Side-chain replacements in a minibinder against an NYN domain-containing protein

The starting design was an 88-residue, three-helix minibinder set against the C-terminal region of an NYN domain-containing protein from unclassified Okeania.

Target sequence: MKSKVFSISLYWDYQNVRINNSFNPYFARYVQTFANLHGSLSSQRVYSNWREENQSNEQRLYELGFDCIDIPTTEKQSVDRKLIADCERELYSIPSTDILILITGDGDYKNLVRQWQAKGKKVIIFAHSKRANQKLLSVADEYYFVDKKLPELLEVKTRLIQMA

Starting binder: SKRIREIKALLKELYALLEKLKKQLERELAEAEKGGSQEDKIEAKVLREEIKQVKETMALIKELRRKGKGNIKILKEFIQIVKRLNAQ

The predicted pose of the binder on its target:
């Protein structure tokens, strides 16, 4: 008997979790692969003031299929406010998303996590191991660290498969 | 041929580096499994997935090596990646 295919939405606070150039395509592909192992990745958004980021990183994310959401301001918390607003709007949409993947370690996202959980949704966090807010991690259903070895290992494996 | 011999040599080196990494990860997993904290349980989960990926990659390399299939430039890149992972 086939299991239900869960709908997955991914929101990435790039200003909080920046991946250096050697990890950016590996982590982005890893998280897409991770999501597709758990269901169907139906939305993948990455938020920053892209004018202030390395343009080649934005281009690489775009080429991988990410929606790069540009917040063209230096005003503090503008990126996280937009991300939270979009994520809250999606929570009440029909058809609803089953699983939220949130790429941030910022404690300001704790209430958003609880809102999704209160509606029966699973929330998965990806964060930097050294800077992640412990209260945020404590409420997540699962969490993983972006600065561990898994993204590069999966990239090597994926590219070796393409050689075969 | 000379190209195939070089490809097989690079695959052998990459396999050995992954085997070394696997052993390092297995030691870290054993330490995480001794702990009872939530952090230890999360680390153990990540390590198990990393070990799984290394094992699957090693199996692919073994098959590619038998067939002499590969790209020299890309295999050299992978060797440098895995060397960095071993050093971390």

Binder helices 2 and 3 made most of the contacts. Their V54, I61, L64, F78, I81 and L85 covered a hydrophobic strip that included target L153, V156, L160 and M163. Binder E50 hydrogen-bonded to the backbone of target K149 and L150, while binder E56, E77 and R84 formed salt bridges with target K157, R159 and E152, respectively. All structures and binding outcomes here were computed, not measured.

Mutant 1. E50D/L85N was predicted to bind far worse than the start. Binder E50 had reached the target backbone, and L85 had rested on target K149, E152 and L153; the mutant could not be placed reliably. A shorter acid may have missed the backbone, or a polar amide may have suited L153 poorly.

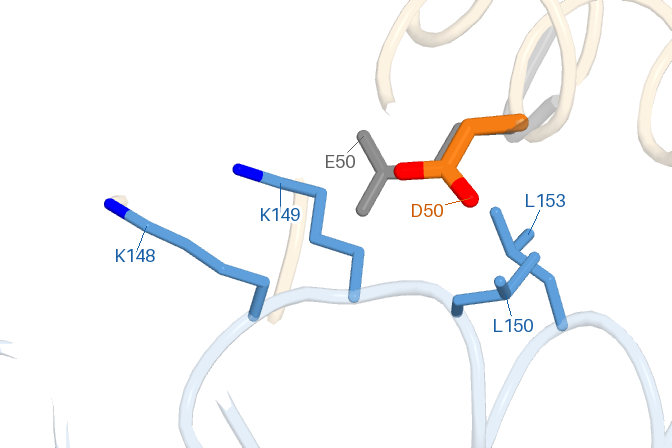
E50D near target K148, K149, L150 and L153, with the mutant overlaid on the earlier pose (old side chain gray, new orange, target blue). Only one of the repeated predictions is pictured each time, with dashes for its possible hydrogen bonds; the text counts only contacts that most of the models share.

Mutant 2. With E50V/Q88W, the modelled interaction got weaker and no dependable pose emerged. Valine could not make the side-chain hydrogen bonds of binder E50, and tryptophan added bulk at a terminus that had only grazed target K149. Either could have been responsible.

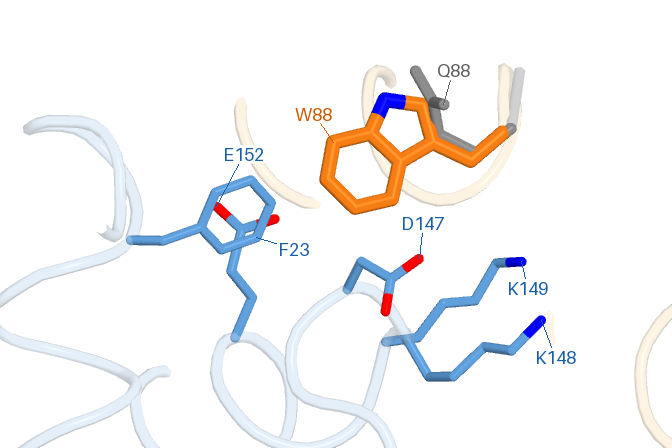
Q88W near target F23, K148, K149 and E152, with the mutant overlaid on the earlier pose.

Mutant 3. E39F/L85E was less likely to bind, by the model, and its placement was uncertain. Binder E39 had no lasting contact to lose, so suspicion fell on L85E, which put an acid where leucine had met target E152 and L153.

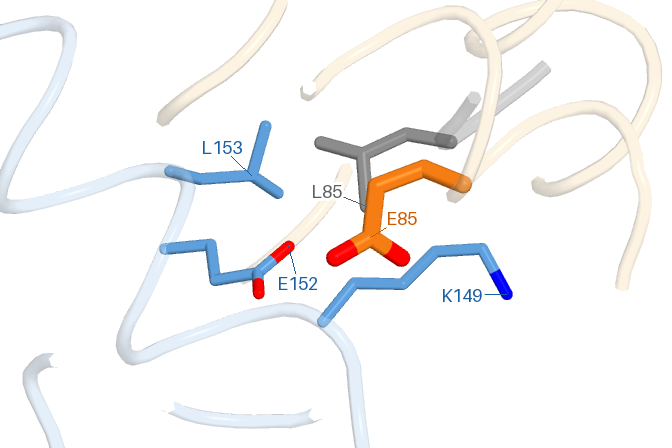
L85E with target K149, E152 and L153.

Mutant 4. E39L/N71T left predicted binding about the same. Binder position 39 stayed clear of the target, and loop position 71 only brushed target M163 with either side chain. The start remained the best design so far.

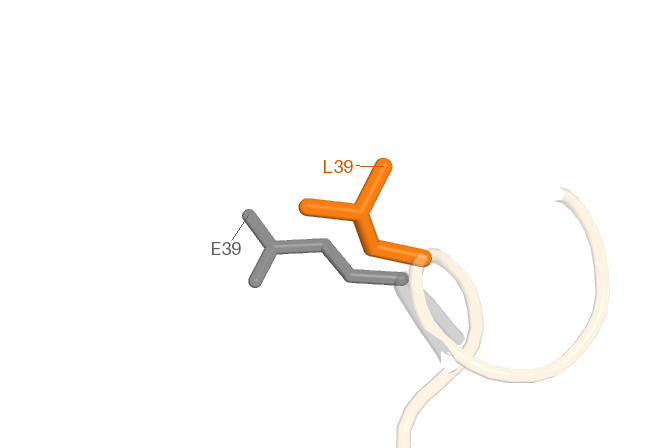
E39L, with the old binder overlaid on the new pose and no target residue near enough to draw.

Mutant 5. For E50R/F78G, the modelled interaction was about as strong as before, but in a different pose. Binder R50 lost the backbone hydrogen bonds and merely skimmed target M163. G78 hardly reached target L160, whereas phenylalanine had covered V156, R159 and L160. The tie therefore said little about what the original pose tolerated.

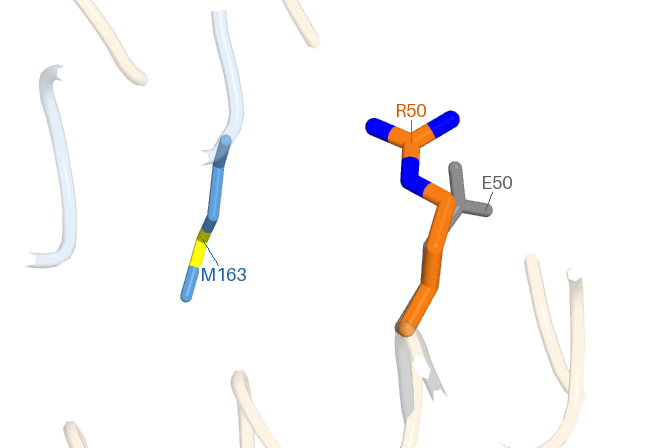
E50R near target M163, with the old binder overlaid on the new pose.

Mutant 6. Q53V/R84K made little difference to the modelled interface. Binder V53 traded glutamine's hydrogen bond to target K157 for packing against L153, L154 and K157, and binder E56 also leaned on K157. K84 kept the salt bridge to target E152. The exchange appeared roughly even.

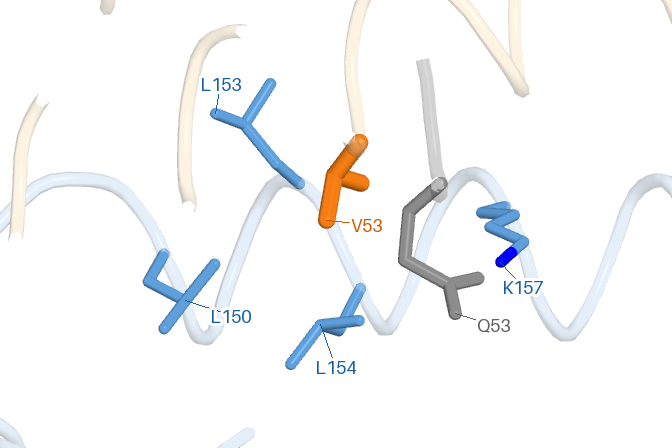
Q53V with target L150, L153, L154 and K157.

Mutant 7. The modelled interface deteriorated with I42M/F78W, and no reliable pose was found. Binder I42 had lain against target Y143, and F78 against V156, R159 and L160. Tryptophan may have been too large for that space, although the more flexible methionine could also have contributed.

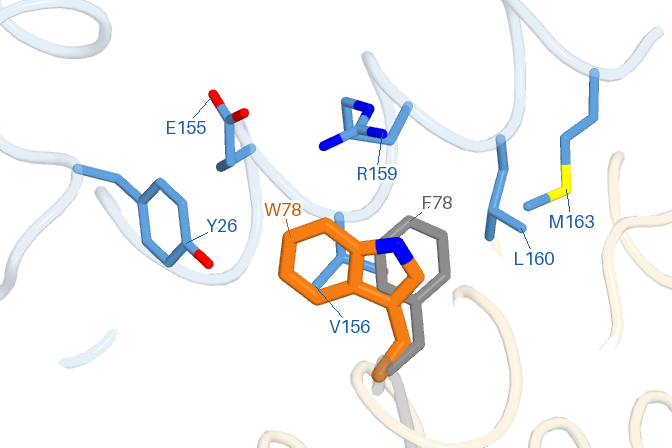
F78W with target Y26, V156, R159, L160 and M163.

Mutant 8. L25E/E39Q was predicted to bind much like the start. Binder L25 had packed against target K149, but glutamate made only glancing contact and gained no salt bridge. Binder Q39 just reached target S129 and Q134.

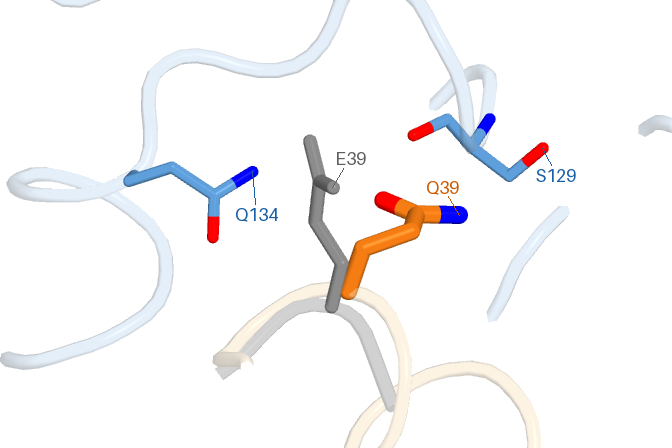
E39Q near target S129 and Q134, with the old binder overlaid on the new pose.

Mutant 9. The modelled interface improved with V46N/L60I. Binder V46 had made no sustained contact, whereas N46 lay against target K148. Binder I60 kept leucine's contact with target I161 and added K157 and L160. Wider coverage at both ends of the site plausibly helped, though neither replacement was tested alone. This became the best design so far, and all later mutants carried both replacements.

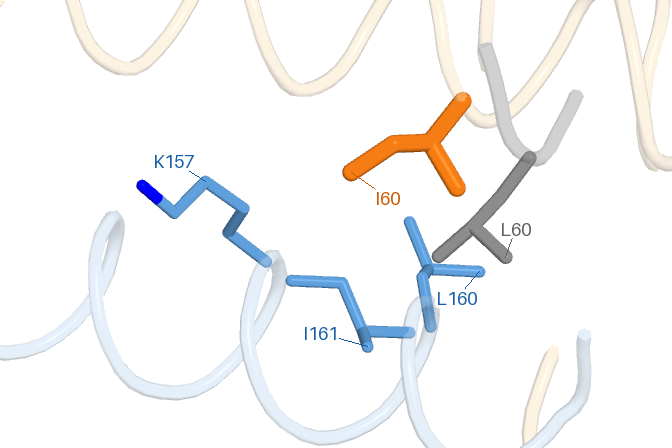
L60I with target K157, L160 and I161.

Mutant 10. E77Q/F78I was about as likely to bind, by the model, as mutant 9. Binder Q77 replaced the salt bridge to target R159 with a hydrogen bond and left Y26. I78 retained phenylalanine's three partners, while binder L14 gained target L160 and I74 gained R159. An aromatic ring seemed dispensable at 78.

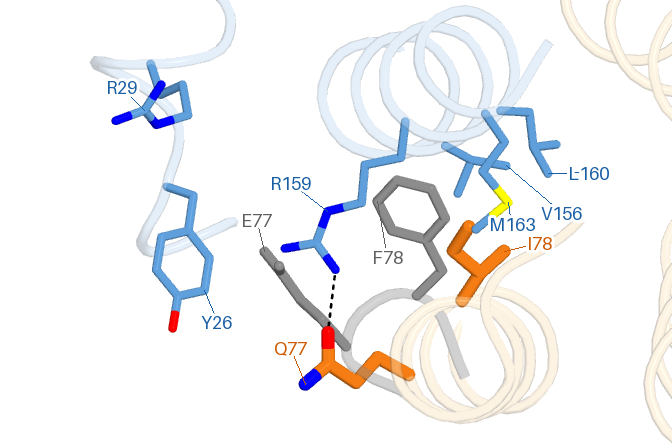
E77Q/F78I with target Y26, V156, R159, L160 and M163.

Mutant 11. Q53V/R84K, now on the mutant 9 background, again left predicted binding essentially unchanged. Binder V53 touched target L150, L153, L154 and K157 at the cost of the hydrogen bond, and K84 still paired with target E152.

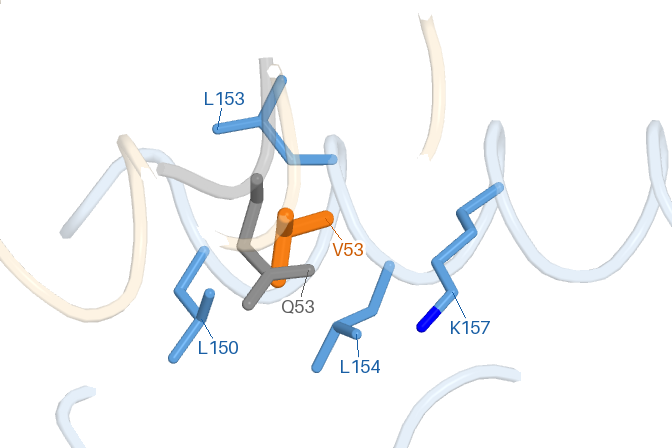
Q53V with target L150, L153, L154 and K157.

Mutant 12. E43Q/L85G made the modelled interaction much weaker, leaving no trustworthy pose. In the best design so far, binder E43 formed a salt bridge with target K148. Glutamine removed that charge, while glycine removed the side chain covering target L153 and probably loosened helix 3.

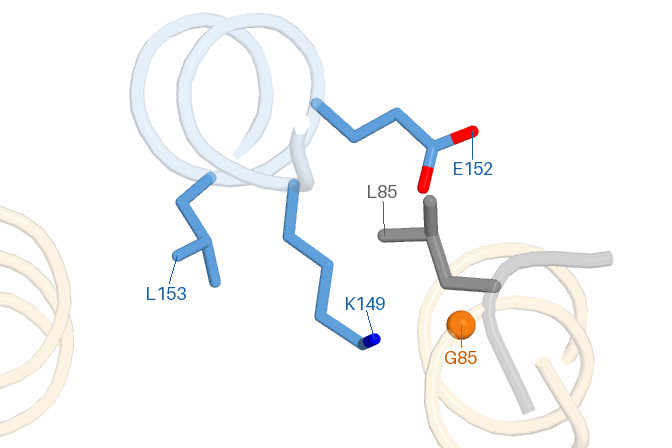
L85G with target K149, E152 and L153.

Mutant 13. R84L/L85K was predicted to bind far worse. Binder L84 gave up the salt bridge to target E152 and only grazed S22. K85 took over that bridge but no longer touched target L153. Binder N46, E77 and I81 also lost their links to target K148, R159 and V156, respectively. The new charge pair apparently could not make up for this wider loosening.

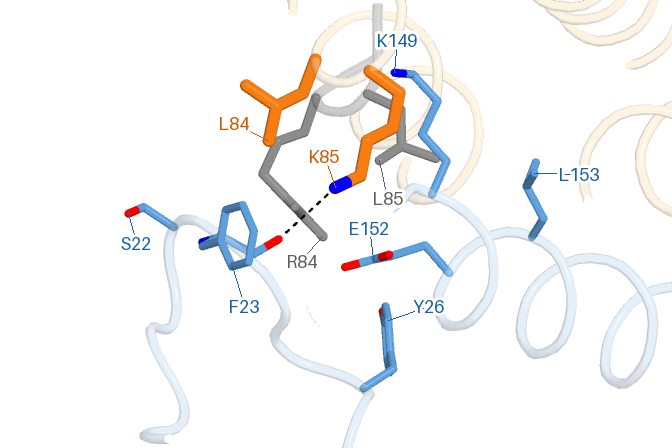
R84L/L85K with target S22, Y26, K149, E152 and L153.

Mutant 14. With F78L/I81F, the modelled interaction held roughly steady. Both positions kept their partners, with binder F81 on target Y26, E152 and V156. Binder L14 gained target L160, perhaps offsetting the loss of the R84 salt bridge and of L85's contacts with target K149 and L153.

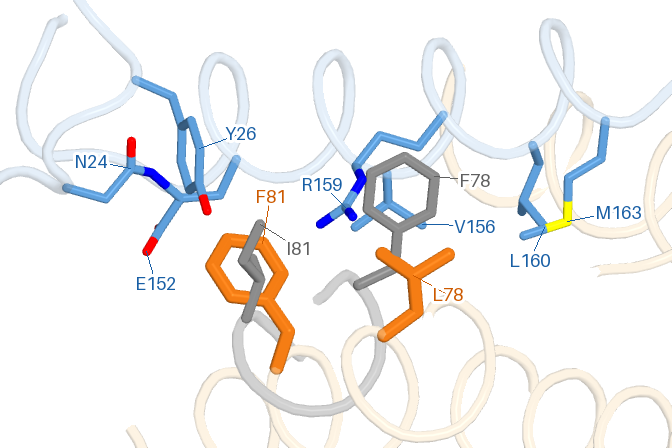
F78L/I81F with target Y26, E152, V156, R159 and L160.

Mutant 15. F78N/R84K was predicted to bind far better than mutant 9. Binder N78 touched only target V156, K84 lost the E152 salt bridge, and E50 lost its hydrogen bond to target L150. Meanwhile, binder L14, I42 and E49 gained target L160, Q134 and Y144, respectively. A smaller residue at 78 may have let the helices settle differently, but the contacts did not explain so large a gain. R84K had been neutral alongside Q53V, which pointed toward F78N without isolating it.

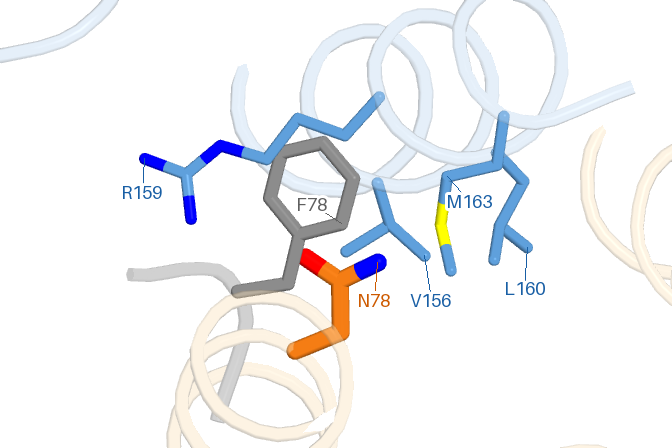
F78N with target V156, R159, L160 and M163.

Mutant 15 was the best design overall. It carried V46N/L60I/F78N/R84K, had a confidently modelled interface and was predicted to bind far better than the start.

Final binder: SKRIREIKALLKELYALLEKLKKQLERELAEAEKGGSQEDKIEAKNLREEIKQVKETMAIIKELRRKGKGNIKILKENIQIVKKLNAQ

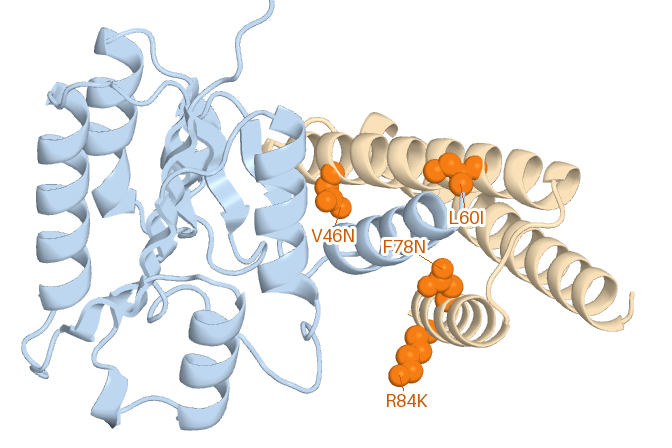
The final complex, with the target pale blue, the binder pale orange and side chains that differ from the start as orange spheres.

The predictions favored hydrophobic cover along the target's last helix: binder V54 and L85 on L153, I81 on V156, and I60, I61 and L64 around L160 to A164. Every mutant that replaced L85 with a polar residue or glycine was predicted to bind worse, though each carried a second replacement. Around that strip, the favored design placed binder E43 and N46 by target K148, E50 at the K149 backbone, and acids at 56 and 77 opposite K157 and R159.

At binder position 78, the predictions favored asparagine, paired with K84, and tolerated leucine or isoleucine. They argued for caution with tryptophan there, and with aspartate or valine at 50. Positions 25, 39, 53 and 71 appeared permissive, and the salt bridge from binder position 84 to target E152 was not needed for the best predicted binding.